Scientist: The target is an HNH homing endonuclease from Onchocercidae: MTKELQCLLDQYPVFEYNERQKLRCTLTGHEIPSRFDQLDHYVKTSKFVRAWRMHQIMKEYGEYFDDIGPHEFGCKFTRKVIAKDPDDLLRHINGKRFKKGLEKEGDENGNYSSYVAETNRVARRMTGSSTDMKI

The starting nanobody is: QVQLQESGGGLVQAGGSLRLSCAASGTIFRGNLVGWYRQAPGKEREFVAAIRGRRTIKYADSVKGRFTISRDNAKNTVYLQMNSLKPEDTAVYYCAVRVVNLALKVLEDYWGQGTQVTVSS

The two are predicted to dock like this:
Amino acid sequence: MTKELQCLLDQYPVFEYNERQKLRCTLTGHEIPSRFDQLDHYVKTSKFVRAWRMHQIMKEYGEYFDDIGPHEFGCKFTRKVIAKDPDDLLRHINGKRFKKGLEKEGDENGNYSSYVAETNRVARRMTGSSTDMKI
Amino acid sequence: QVQLQESGGGLVQAGGSLRLSCAASGTIFRGNLVGWYRQAPGKEREFVAAIRGRRTIKYADSVKGRFTISRDNAKNTVYLQMNSLKPEDTAVYYCAVRVVNLALKVLEDYWGQGTQVTVSS
Repeated sequence: MTKELQCLLDQYPVFEYNERQKLRCTLTGHEIPSRFDQLDHYVKTSKFVRAWRMHQIMKEYGEYFDDIGPHEFGCKFTRKVIAKDPDDLLRHINGKRFKKGLEKEGDENGNYSSYVAETNRVARRMTGSSTDMKI
Repeated sequence: QVQLQESGGGLVQAGGSLRLSCAASGTIFRGNLVGWYRQAPGKEREFVAAIRGRRTIKYADSVKGRFTISRDNAKNTVYLQMNSLKPEDTAVYYCAVRVVNLALKVLEDYWGQGTQVTVSS
């Protein structure tokens, strides 16, 4: 192992050696040769950068979210459904509703079956109050 | 821009107490992670304590039970109460805030200038 490779592994502590002495990214499952040039190229790919950004956000804020599906998180105290996307998460955690939730005693054991998109809940309530006809 | 001002450092005897303050303009601390870090000569900067809202308070093991982080939202100020001080607590103490930078799509840290704490035997 070269000093350059070890430095890069220290910067991105999300790789594990497998039995074939290749590096496996624990975020994406991708395997690469254990060489500096290969790792340096991989960590600049869009797939890794997106996974790394998500990892950094969830390491800091993951305690406030639950994994409610392959593509979605549920926010424990705003009850919003958030896409598993770094940009959507950053907008949510910077939002006023999220910040207000951090200042209150939240529902730490929240029931995620009640999560709904904020706009969808409003629309359903407004339309569902009349003569409800099912298809 | 974000400006953080630490105060309250100084020289104190071992076993003594100090209260550090970190003040900022506006409401930068509300909803954001605010932390205290310290750096002794010849050592790397290390985590001391952090607070985010009412839901998250964390301490380094070396200061648990002796240090208390708190916040006054009305004054936009974060405090570090340091009790039972030891010579090994001697360091420059830094206040930092972690905010979302939507333009750069990252979490961004802003640091104060630091305040010296010296604990004599």

All structures and changes in binding discussed here are computed, not measured.

What does L102Y in the binder's CDR3 do?

Colleague: Predicted affinity is much lower. The leucine rests against target L90 and R91, whereas the tyrosine variant has no reliable pose. That helical surface may lack room for a large, rigid ring.

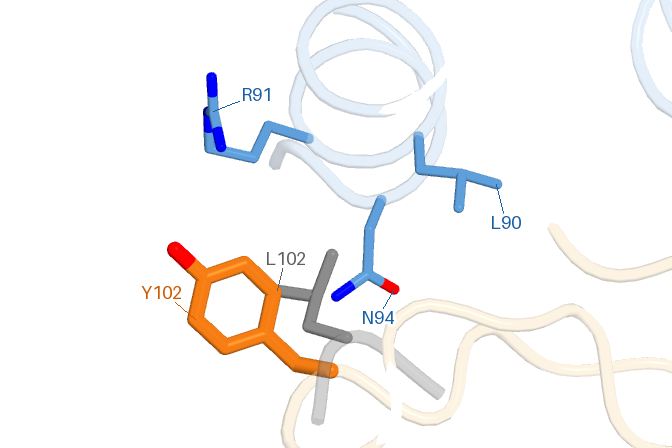
L102Y overlaid on the earlier pose, with the old side chain gray, the new one orange and target L90, R91 and N94 blue. Dashes in these pictures mark polar contacts in a single prediction; the discussion ignores those that don't recur across predictions.

Scientist: What about R54I in CDR2?

Colleague: Predicted binding is essentially unchanged, so arginine stays. Both residues touch target E103 and share a backbone hydrogen bond with target L102, and isoleucine also reaches K104 and E105. The tolerance may arise because that bond uses only main-chain atoms.

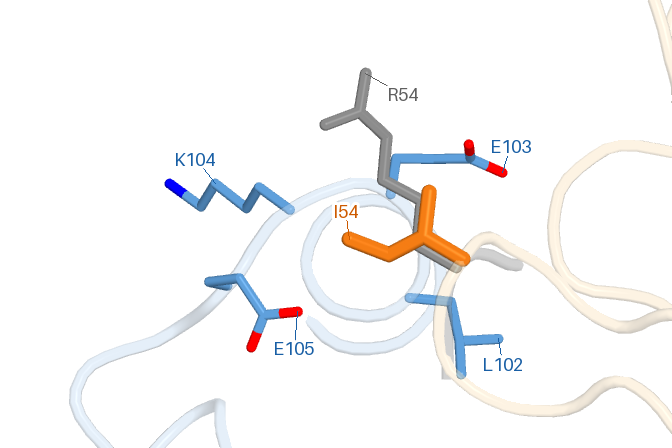
R54I beside target L102, E103, K104 and E105, with the old binder overlaid on the new pose.

Scientist: And G53P, next door?

Colleague: The modelled interface deteriorates sharply. Glycine only grazes target L102 and E103, yet with proline the binder cannot be placed confidently. The loop may need a backbone shape that proline's ring forbids.

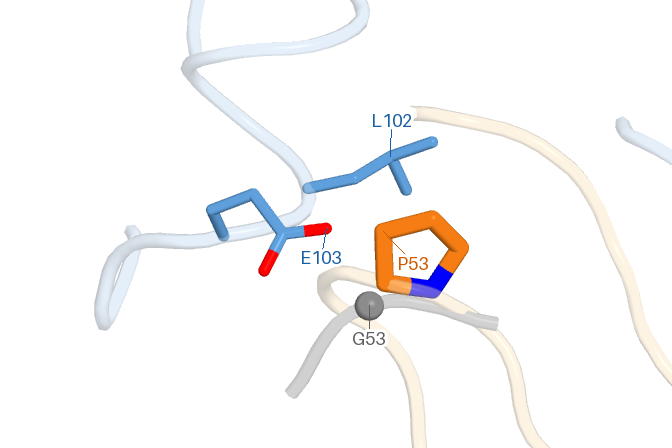
G53P overlaid on the earlier pose, near target L102 and E103.

Scientist: How does V100K in CDR3 fare?

Colleague: It is expected to be a far weaker binder. Valine nestles against target L90, I93 and N94, and no convincing pose emerges with lysine. Burying a charge in this largely hydrophobic patch is probably costly.

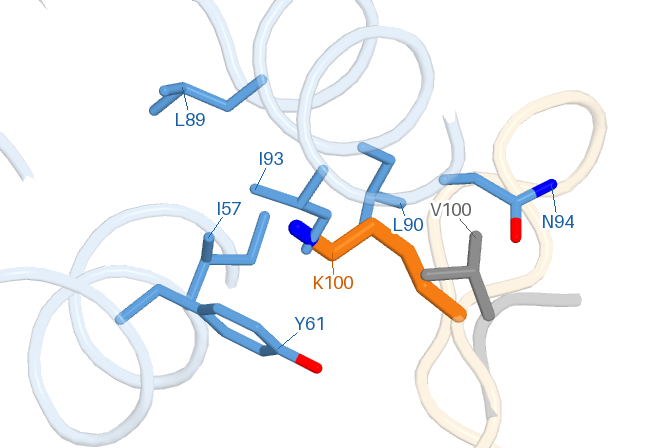
V100K overlaid on the earlier pose, among target residues including L90, I93 and N94.

Scientist: What happens with R52N in CDR2?

Colleague: It is predicted to diminish binding greatly. Arginine lies against target E60, Y61, Y64 and L102, with a salt bridge to E60 and hydrogen bonds to Y64 and the E60 backbone. Asparagine yields no dependable pose, perhaps being too short and polar to cover that surface.

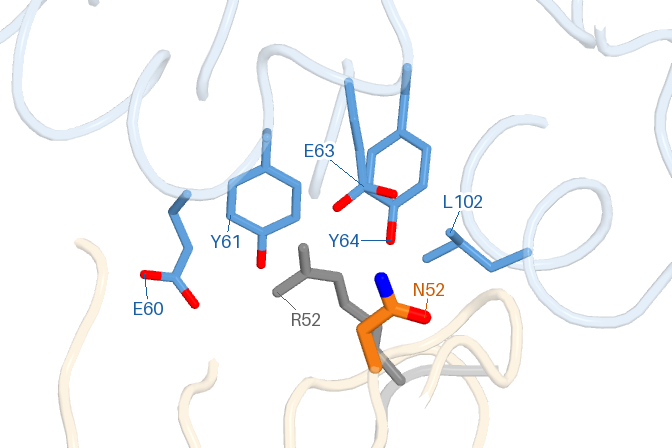
R52N overlaid on the earlier pose, with target E60, Y61, Y64 and L102.

Scientist: Back in CDR3, what about L102P?

Colleague: Predicted affinity is far lower, and the pose is uncertain. Proline may bend the loop and forfeit leucine's contact with target L90 and R91. Together with the tyrosine variant, this suggests a preference for a flexible aliphatic side chain.

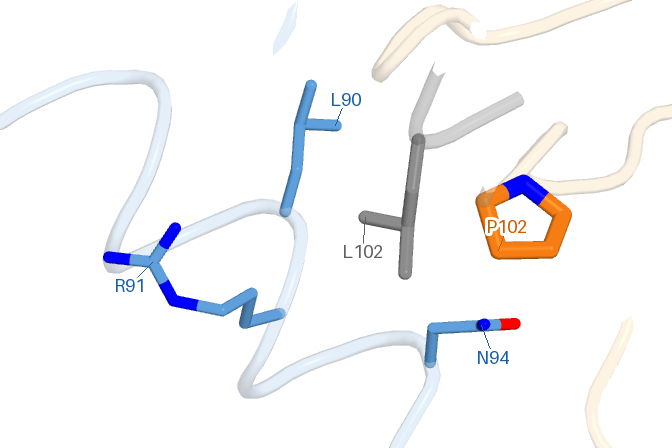
L102P overlaid on the earlier pose, facing target L90, R91 and N94.

Scientist: And L107E in the same loop?

Colleague: The modelled interface deteriorates badly. Leucine contacts target Y61 and L90, while glutamate leaves no credible pose. A carboxylate would likely shed water there with little compensation.

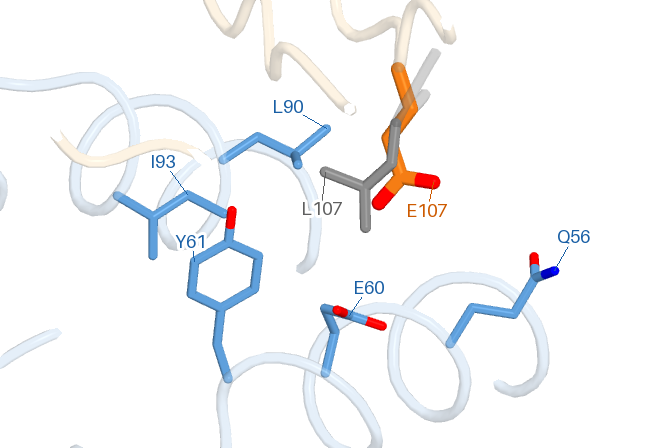
L107E overlaid on the earlier pose, near target E60, Y61 and L90.

Scientist: What does K105H, also in CDR3, do?

Colleague: It is expected to be a weaker binder, so the starting sequence remains the best design so far. Histidine keeps the backbone hydrogen bond to target R53 but loses the packing against it, and lysine's salt bridge to target D87 becomes a hydrogen bond. A shorter, mostly neutral side chain seems a poorer partner for that aspartate.

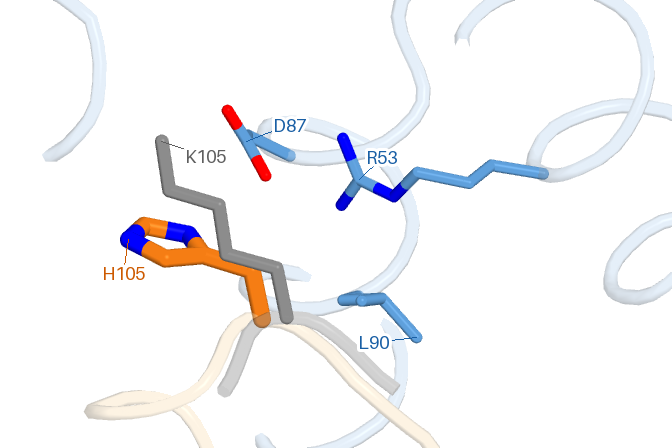
K105H with target R53, D87 and L90.

Scientist: How about R30Y in CDR1?

Colleague: It is predicted to boost binding and is carried forward. Arginine hardly meets target K99 and E103, whereas tyrosine settles against both. The ring probably offers a broader packing surface, and removing a positive charge near K99 may help.

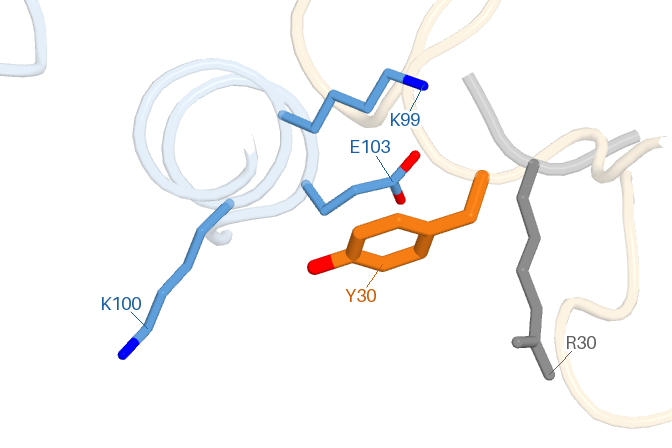
R30Y with target K99, K100 and E103.

Scientist: What comes of G31E/R54K/R55F, across CDR1 and CDR2?

Colleague: Predicted affinity is much lower than with R30Y alone, so none is kept. Beforehand, binder G31 hydrogen-bonds through its backbone to target E103, and binder R54 bonds to the backbone of target L102 and E103. Binder R55 touches target F77 and L102 and bonds to the G101 backbone. The variant has no trustworthy pose. Glutamate could repel target E103, but no single mutation can be blamed.

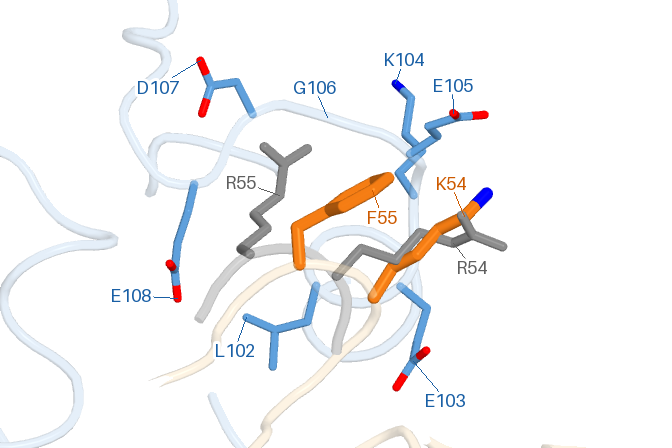
R54K and R55F overlaid on the earlier pose, beside target L102 through E108.

Scientist: What about K105R in CDR3?

Colleague: The modelled interface improves, and K105R joins R30Y. Arginine preserves the salt bridge to target D87 and the contacts with R53, adding packing against target R124 and a hydrogen bond to the A123 backbone. Its longer reach apparently outweighs having a like charge close to R53.

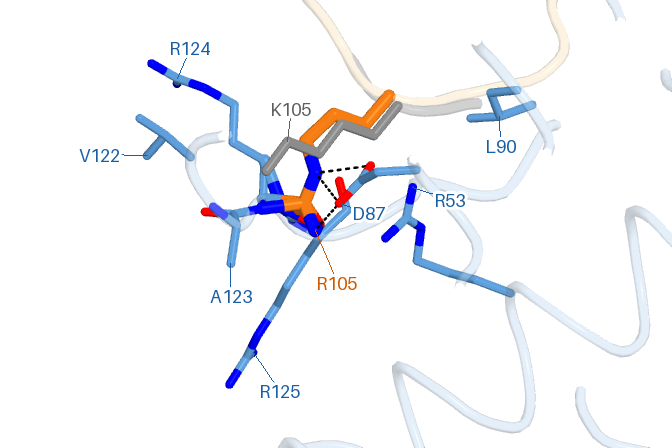
K105R with target R53, D87, A123 and R124, the old binder overlaid on the new pose.

Scientist: And G53L in CDR2?

Colleague: This is expected to be a much weaker binder. Leucine presses against target L102 and E103, but the pose moves. Although binder R52 gains a hydrogen bond to target Y61, binder G31 and R54 lose their backbone bonds to target E103 and L102, respectively, and R54 stops packing against E103. The added bulk seems to displace its neighbours.

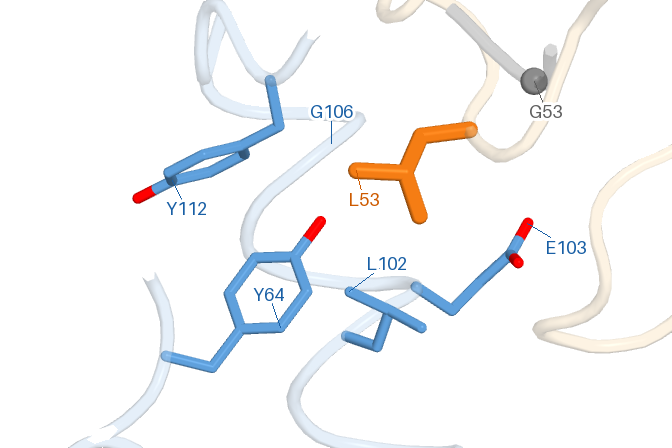
G53L among target residues including Y64, L102 and E103.

Scientist: How does N101S/V106G/D109T in CDR3 turn out?

Colleague: Predicted affinity is higher, and all three enter the best design so far. Before and after, binder position 101 has no stable contact and 106 only brushes target L90. Threonine at 109 still touches target M133 but lacks aspartate's hydrogen bond to its backbone.

The binder also shifts, bringing its Y30 against target K100. Its R54 loses the backbone bond to target L102, and its R55 loses the F77 packing and G101 bond. These contacts do not explain the gain, and no mutation can be credited alone.

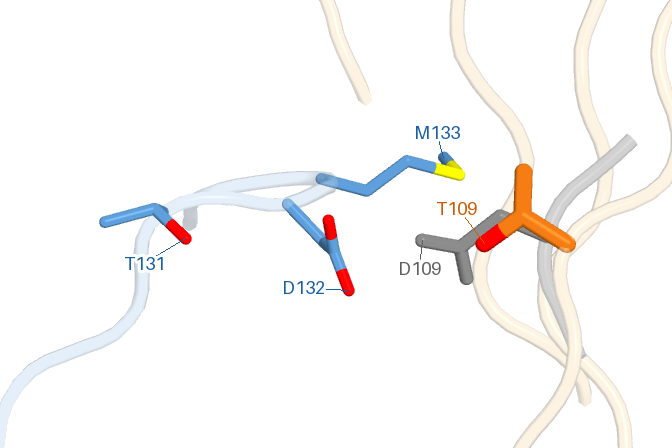
D109T with target T131, D132 and M133.

Scientist: What does G53L do in this new background?

Colleague: It is again predicted to diminish binding greatly, so glycine stays. Leucine now leans only on target L102, and the pose changes. Given the proline result too, the position appears to need glycine's small size or backbone freedom.

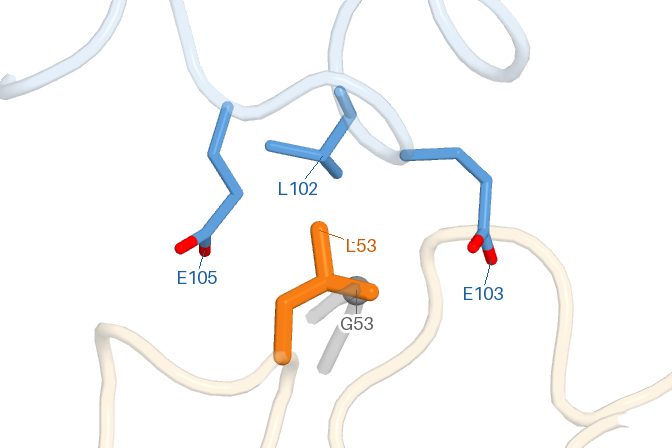
G53L with target L102, E103 and E105.

Scientist: And R52M in CDR2?

Colleague: The modelled interface improves, and the mutation is kept. Methionine retains the packing against target Y61, Y64 and L102 while giving up the hydrogen bonds to Y64 and the E60 backbone. Arginine's original salt bridge is already absent in this background.

As the pose adjusts, binder L33 meets target E60, binder R54 regains its backbone bond to target L102, and binder R55 returns to target F77. Binder Y30 and L107 lose packing with target K100 and E60, respectively. The contrast with asparagine suggests that length and nonpolar surface matter most here, though the backgrounds differ.

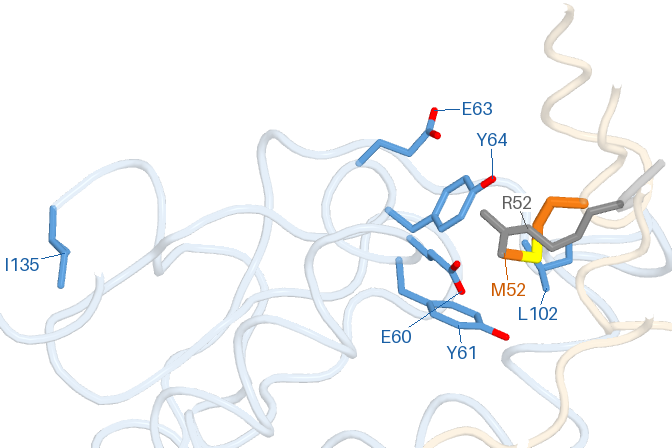
R52M among target residues including E60, Y61, Y64 and L102.

Scientist: Which design is best overall?

Colleague: R30Y/R52M/N101S/K105R/V106G/D109T, which has a confidently modelled interface and is expected to be a far stronger binder than the start.

Its sequence is: QVQLQESGGGLVQAGGSLRLSCAASGTIFYGNLVGWYRQAPGKEREFVAAIMGRRTIKYADSVKGRFTISRDNAKNTVYLQMNSLKPEDTAVYYCAVRVVSLALRGLETYWGQGTQVTVSS

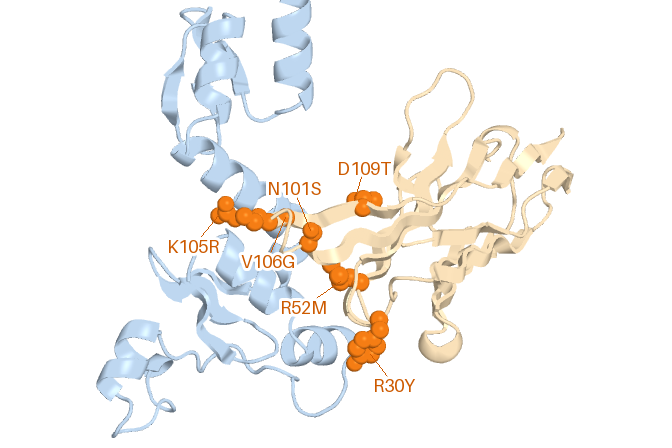
The final complex, with the target pale blue, the binder pale orange and side chains that differ from the start as orange spheres.

Scientist: So what does this target want from a binder?

Colleague: The predictions favor aliphatic side chains at binder positions 100, 102 and 107, against the target helices bearing L90 and Y61. They also favor a long nonpolar residue at 52 beside the target's tyrosines, tyrosine at 30 against target K99 and E103, and a long positive side chain at 105, preferably arginine, for target D87.

Polar contacts surround these patches. Binder G31, R71 and N73 engage target E103, binder T56 and K58 engage target E63, and binder R98 pairs with target E60, though no variant isolates their contributions. Binder position 54 bonds through its backbone and tolerates isoleucine.

The predictions argue for keeping glycine at binder position 53, and for avoiding lysine at 100, glutamate at 107, tyrosine or proline at 102, histidine at 105 and a short polar residue such as asparagine at 52.